# Point mutations in a minibinder against a Trueperaceae cupin domain

The target is a cupin domain-containing protein from a Trueperaceae bacterium.

Target sequence: MSLTRYDLAAAFAPSESGASRKLLISAPGLKVLYLSLMPGQGMPVHNHPGCTVTIQGMVGEATVWLEGEAHRLTSQELVTFSGELSVSPRNLSDAPAGVLISLVEAPMSTP

Starting binder sequence: GLLSAADQAAEERMFAAMYEAKQMVRNNPEKYTEADFRKMGAKFSAEHRGYFDNFVRSVLRRYR

Co-folded model of the target and the binder:
């Protein structure tokens, strides 16, 4: 059995108690998580050294705060950036929002 | 990495102000100018005030 299936609609689970973060995939060099945010919620500013980051809009409208700039992200939109940059995914809208985040370790350069 | 608890609190205050400003402009797109929001950012650090002012400018551009 080599295929694992994930239901992303079921992963969306915004919570009044705080940002909801579900780790869906944890494999060598790859983490994929679903982040669900009620209005006004977000993750603190942070980075992911050694990774390439992708964030895909899944539900509603999220704001990706990246190195001092706000980037709106809705469903069907995908952004990617170096994990060395400081990021804070936020929900600055009036409805729940969901994003799918992938953290991919950059390949080591072969000497 | 994550910021310290004190740094996180300062950032959450900035983001709360951004959220409030966005709702104000969205609900009344013609009512506000950049100057109307400068008092909201006056208590922030210079860095956070710059971020807040840039955000307000982008929101005003979007909803006007």
């Amino acid at each position: 059995m080599s295929l694992t299936r994930y239901d992303l609609a079921a992963a969306f689970a915004p919570s009044e108690s705080g940002a909801s973060r579900k780790l869906l995939i944890s494999a060598p060099g790859l983490k994929v998580l679903y982040l669900s945010l009620m209005p006004g919620q977000g993750m603190p500013v942070h980075n992911h050294p050694g990774c390439t980051v992708t964030i895909q809009g899944m539900v509603g409208e999220a704001t990706v705060w990246l190195e001092g700039e706000a980037h709106r992200l809705t469903s069907q939109e995908l952004v990617t950036f170096s994990g060395e940059l400081s990021v804070s995914p936020r929900n600055l809208s009036d409805a729940p929002a969901g994003v799918l985040i992938s953290l991919v370790e950059a390949p080591m350069s072969t000497p | 990495g994550l910021l310290s608890a004190a740094d996180q609190a300062a950032e959450e205050r900035m983001f709360a102000a951004m959220y409030e400003a966005k709702q104000m402009v969205r609900n009344n797109p013609e009512k506000y100018t950049e100057a109307d929001f400068r008092k909201m950012g006056a208590k922030f650090s210079a860095e956070h005030r710059g971020y807040f002012d840039n955000f307000v400018r982008s929101v005003l551009r979007r909803y006007r």

All structures and binding effects described here come from computational prediction, not from laboratory measurement.

## Design 1: Y51F

Taken on its own, the binder mutation Y51F appears to disfavor predicted binding relative to the starting sequence, which is the first baseline. Y51, in helix 3, rests against target W65 and G68. Phenylalanine keeps the ring and removes only the hydroxyl, yet the variant has no reliable binding pose. The hydroxyl may matter here, although the original contacts do not show why.

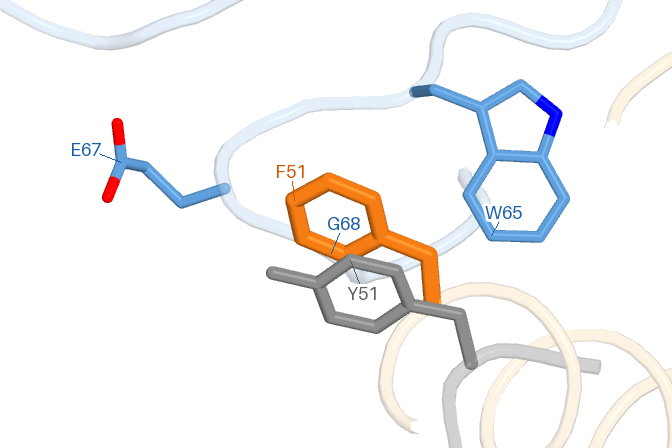
Y51F beside target W65, E67 and G68, with the old side chain in gray, the new one in orange and target residues in blue. In every panel, a dashed line is a polar contact in that particular model; the description keeps to bonds found in a majority of the models.

## Design 2: F55V

One would expect the F55V variant to bind the target more weakly than the baseline. F55 extends from helix 3 to the nonpolar side chains of target A70 and L92. With valine, the binder cannot be placed with confidence. Valine is also hydrophobic, but it may be too short to span the gap, and its β-branched shape is less suited to a helix.

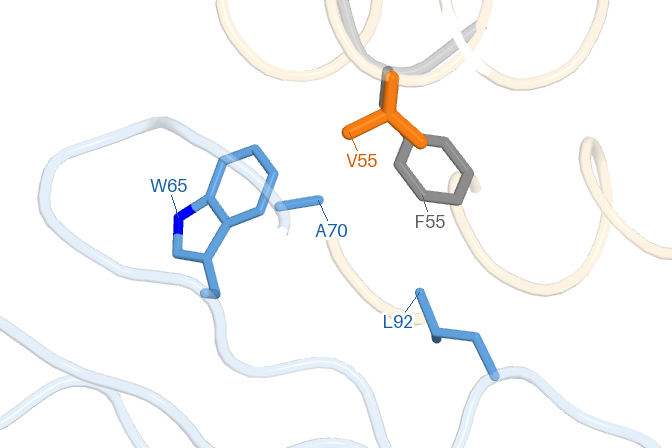
F55V, with the variant superposed on the earlier pose, near target W65, A70 and L92.

## Design 3: F15Y

Provided F15Y is present, the binder's hold on the target is predicted to loosen. F15, in helix 1, nestles among target V45, W65, S88 and R90, and no dependable pose emerges once it becomes tyrosine. A ring surrounded in this way may have neither room for an added hydroxyl nor a well-placed partner for it.

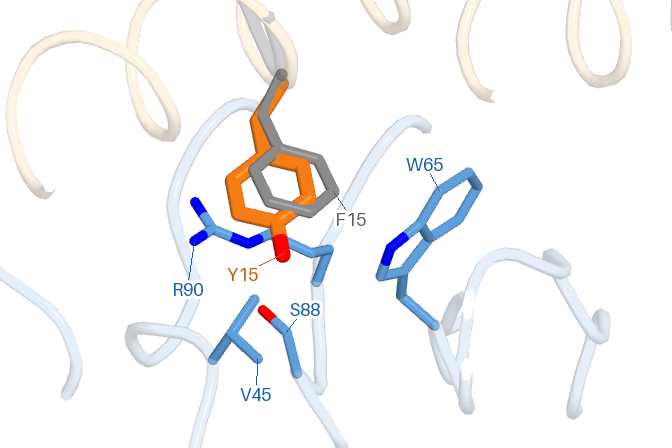
F15Y, with the variant overlaid on the earlier pose, among target V45, W65, S88 and R90.

## Design 4: R26F

After R26F, the binder likely binds more loosely, according to the prediction. R26, in helix 1, lies against target D94 and forms a salt bridge with it. The variant's placement is uncertain. Phenylalanine offers a carboxylate neither a positive charge nor a conventional hydrogen bond, so loss of the ion pair is a plausible cause.

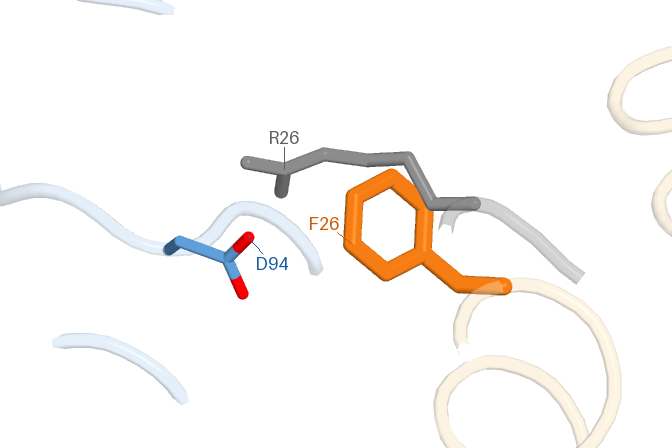
R26F next to target D94.

## Design 5: K22H

In our computational screen, K22H is predicted to strengthen binding. K22, in helix 1, forms a salt bridge with target E61 and leans on target L92. Histidine gives up the salt bridge but stays on L92, hydrogen-bonds to its backbone and also contacts target S93. A compact ring that can both pack and hydrogen-bond seems to suit this target loop better than a flexible charged chain. K22H enters the baseline.

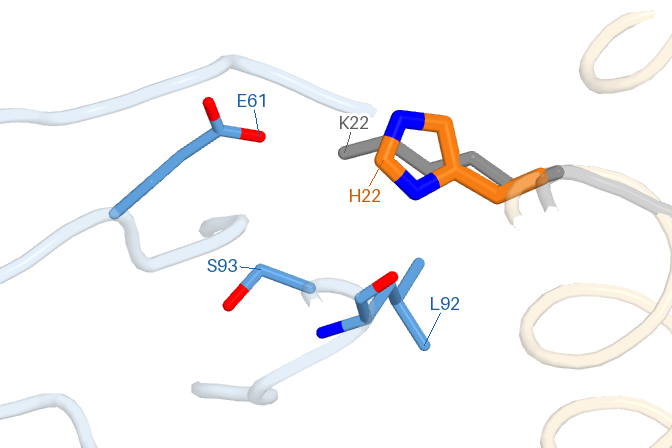
K22H with target E61, L92 and S93.

## Design 6: Y19E

By itself, Y19E appears to strongly disfavor predicted binding. Y19, in helix 1, lies across target P39, G40 and L92, loop residues that offer a largely nonpolar surface to a flat ring. Glutamate leaves the complex without a credible pose. It probably both removes that packing and puts a negative charge where nothing compensates for it.

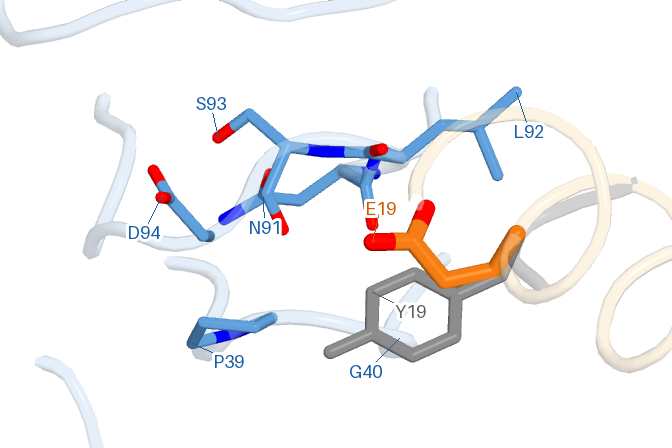
Y19E, with the variant superposed on the earlier pose, near target P39, G40, N91, L92, S93 and D94.

## Design 7: Y51S

Compared with the baseline, the Y51S variant is expected to bind more weakly. Tyrosine packs against target W65 and G68, whereas serine keeps a contact with W65 and hydrogen-bonds to the G68 backbone. Binder M18 also gains a contact with target L92. These additions apparently do not make up for the missing ring. Together with Y51F, the result suggests that this position benefits from both the ring and the hydroxyl of tyrosine.

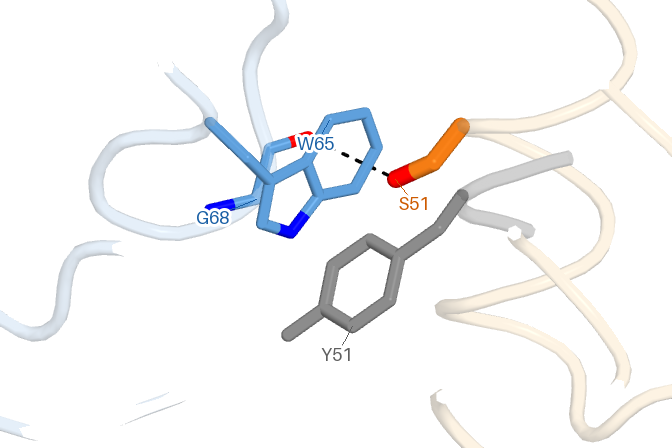
Y51S beside target W65 and G68.

## Design 8: L2Y

With L2Y present, the binder's hold is predicted to tighten. In the current baseline, L2 sits in the N-terminal loop without a consistent target contact. Tyrosine reaches target P44 and H46, whose rings are natural packing partners for an aromatic side chain. Binder G1 also picks up a backbone-to-backbone hydrogen bond with target N47, so the mutation may help settle the terminus. L2Y is carried forward alongside K22H.

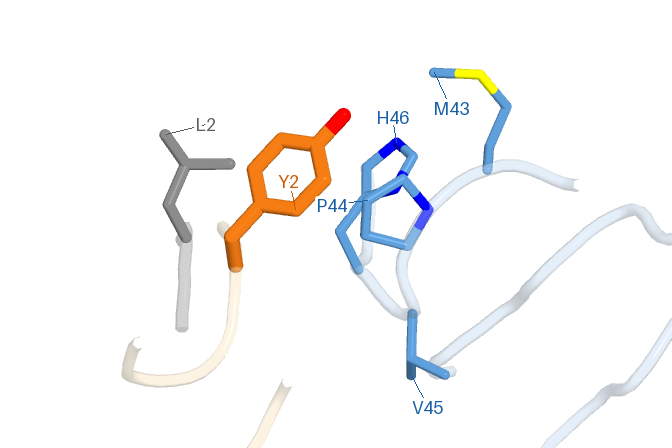
L2Y near target M43, P44, V45 and H46.

## Design 9: Q8N

After Q8N, the modelled binder likely binds more loosely. Q8, in helix 1, only grazes target P44, while the shorter asparagine packs against it. The contacts therefore do not explain the outcome. Asparagine's lower helix propensity is one possible cost.

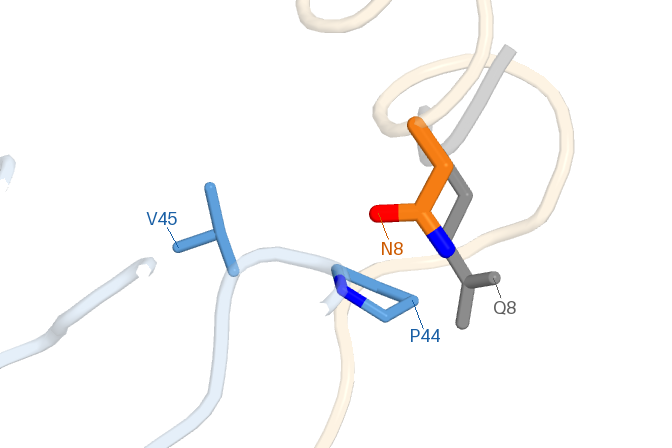
Q8N next to target P44 and V45.

## Design 10: Y19H

Our screen predicts that Y19H strengthens binding. Histidine preserves the packing that tyrosine makes with target P39, G40 and L92, and adds a hydrogen bond to the backbone of target S93. Set beside Y19E, this suggests that polarity is useful here when it comes on a flat, largely uncharged ring. The baseline now carries L2Y+Y19H+K22H.

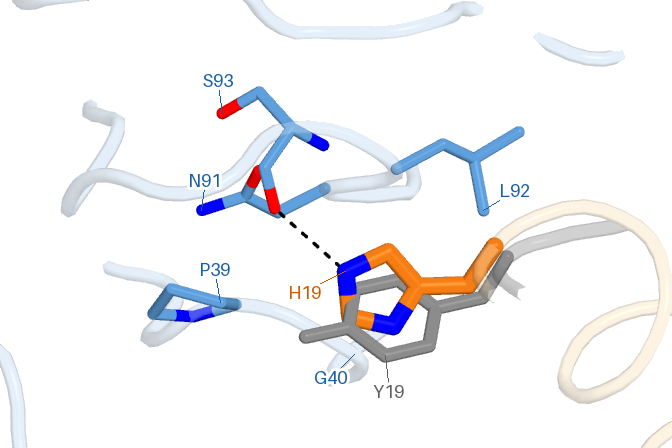
Y19H with target P39, G40, N91, L92 and S93.

## Design 11: E11V

Taken alone, E11V appears to greatly disfavor binding in the model. E11, in helix 1, packs against target V45, whereas valine only brushes target V45 and W65, and the binder shifts position. Binder F15 loses target V45, binder M18 loses target W65, and binder H19 loses target P39. The N-terminus finds new partners, with G1 hydrogen-bonding to the backbone of target E84, and Y2 packing on target E67 and hydrogen-bonding to it through the main chain.

The new terminal contacts seem a poor exchange for the packing along helix 1. Glutamate's longer side chain may help hold that helix in place, which greater hydrophobicity alone does not achieve.

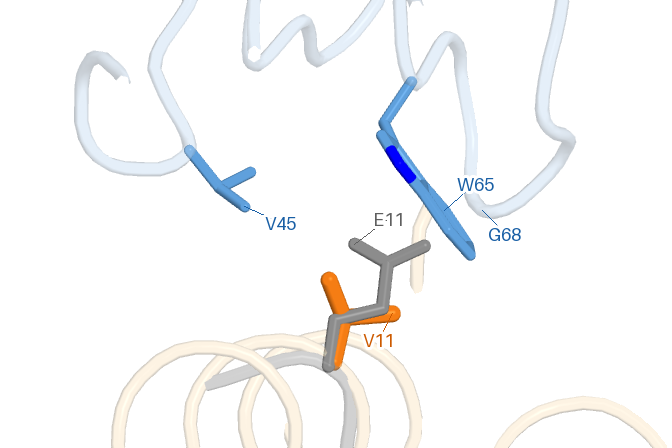
E11V, with the old binder superposed on the new pose, near target V45, W65 and G68.

## Design 12: Y2S

One would expect the Y2S variant to bind about as tightly as the baseline. Serine gives up tyrosine's packing on target P44 and H46 and makes no lasting contact of its own. That packing thus seems dispensable in this background, and it may not be the reason for the predicted gain from L2Y. The baseline keeps Y2.

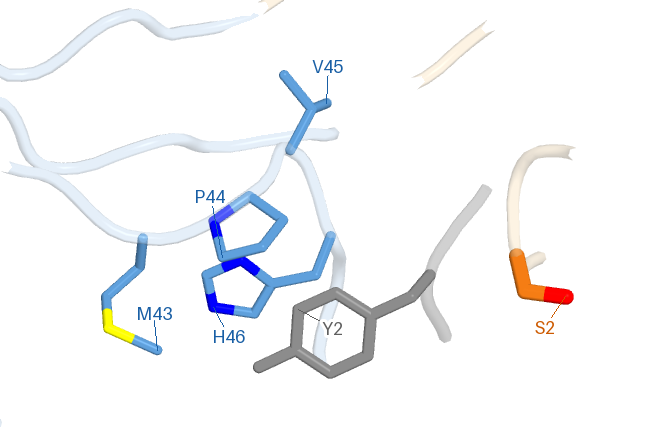
Y2S near target M43, P44, V45 and H46.

## Design 13: F15I

If F15I is present, the binder's hold is predicted to loosen sharply. The phenylalanine ring contacts target V45, W65, S88 and R90, and the isoleucine variant yields no trustworthy pose. A shorter, branched side chain probably cannot fill the same space. Since tyrosine is also disfavored, the site seems to select for shape as well as nonpolar character.

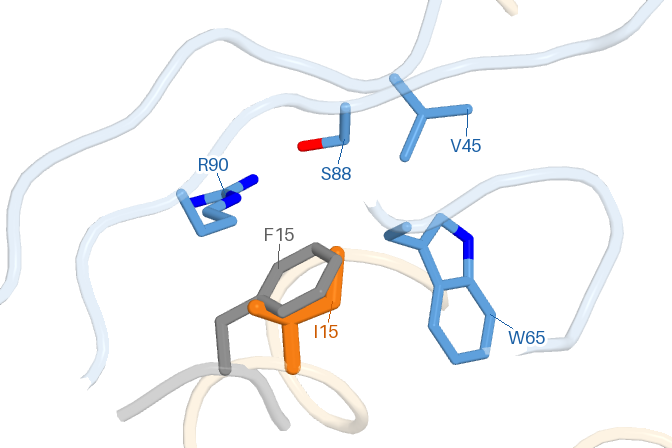
F15I among target V45, W65, S88 and R90.

## Design 14: M18W

After M18W, the binder likely binds far more loosely, by our prediction. M18, in helix 1, rests on target W65. Tryptophan keeps that contact and also reaches target A70, but other contacts disappear: binder M14 with target W65, binder H22 with target S93, and binder Q23 with target D94. The rigid, bulky indole may prop the helix away from the target where flexible methionine can adapt.

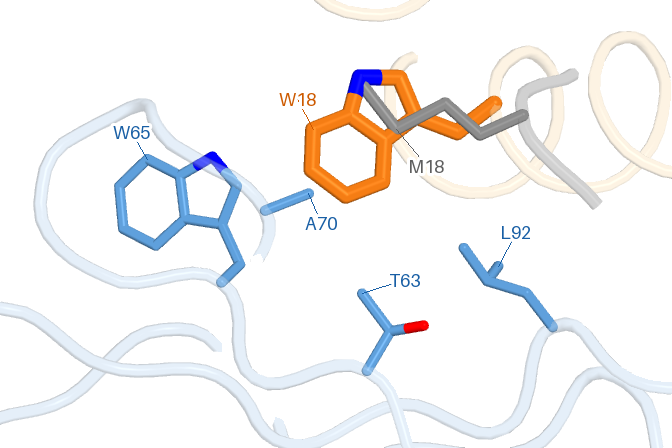
M18W with target T63, W65, A70 and L92.

## Design 15: F55Y

In the computational screen, F55Y is predicted to strengthen binding. Tyrosine packs on target A70 and L92, just as phenylalanine does. Elsewhere, binder Q23 gains a hydrogen bond to the backbone of target L92, while binder H22 loses its contact with target S93. No hydrogen bond from the new hydroxyl to the target is evident, so the benefit may come from a small adjustment in how the binder sits. As with F55V, the result is consistent with a need for a ring here. F55Y joins the baseline.

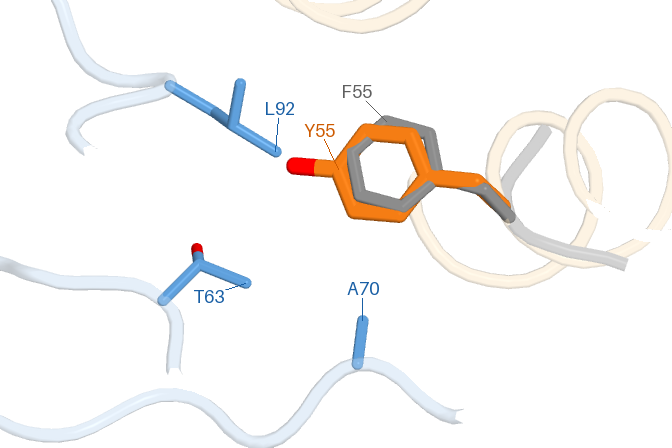
F55Y beside target T63, A70 and L92.

## Design 16: F15Y

Applied alone to the updated baseline, F15Y appears to strongly disfavor predicted binding. F15 still packs among target V45, W65, S88 and R90, and tyrosine again leaves the pose unresolved. The mutations accumulated since design 3 do not rescue it, which supports the inference that the site itself accommodates a hydroxyl poorly.

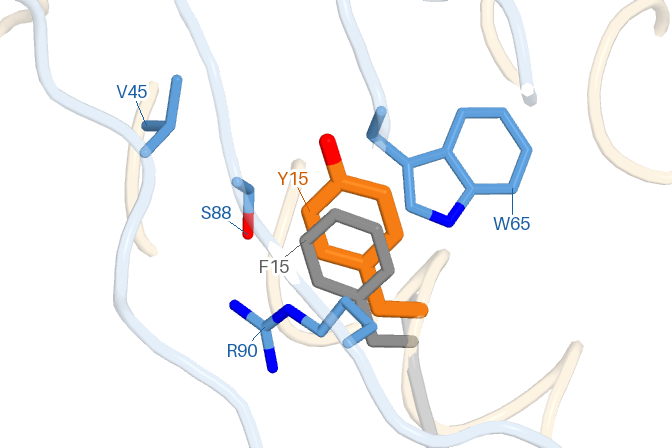
F15Y among target V45, W65, S88 and R90.

## Final design: L2Y+Y19H+K22H+F55Y

Design 15 is the best overall. It has a confidently modelled interface and is predicted to bind far better than the starting sequence.

Final binder sequence: GYLSAADQAAEERMFAAMHEAHQMVRNNPEKYTEADFRKMGAKFSAEHRGYFDNYVRSVLRRYR

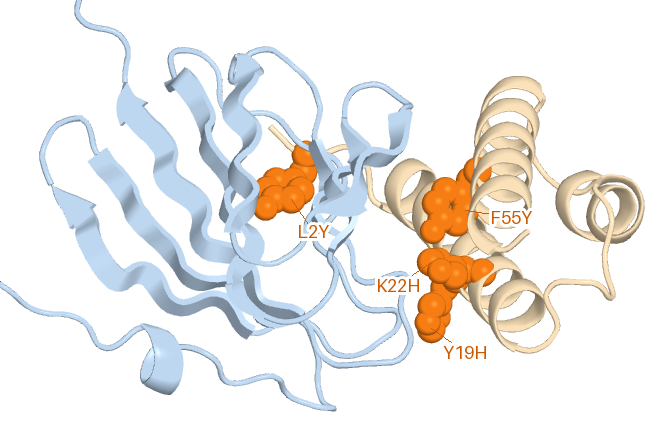
The final complex, with the target in pale blue, the binder in pale orange and side chains that differ from the start as orange spheres.

## What the predictions favor against this target

The predictions favor close packing around target W65, supplied by binder M14, F15, M18 and Y51. Position 15 prefers phenylalanine to tyrosine or isoleucine, position 18 prefers flexible methionine to tryptophan, and position 51 prefers tyrosine to phenylalanine or serine. Binder E11 supports the neighboring patch at target V45, where valine is a poor substitute.

The target loop from L92 to D94 favors side chains that combine packing with polar bonds. Binder H19, H22 and Q23 hydrogen-bond to its backbone, and R26 pairs with target D94. An aromatic ring at binder position 55, preferably tyrosine, spans target A70 and L92. Salt bridges from binder E12 to target R90 and from binder R62 to target E61 are present in both the starting and final models, but their importance is untested. Binder position 2 seems more permissive, as serine serves about as well as tyrosine and Y2 has no steady contact in the final model.

The predictions argue against a negative charge at binder position 19, loss of the positive charge at 26, extra bulk at 18, asparagine at 8, and short β-branched residues at 11, 15 or 55. An added local contact is not enough on its own, and the favored mutations leave the packing of helix 1 largely intact.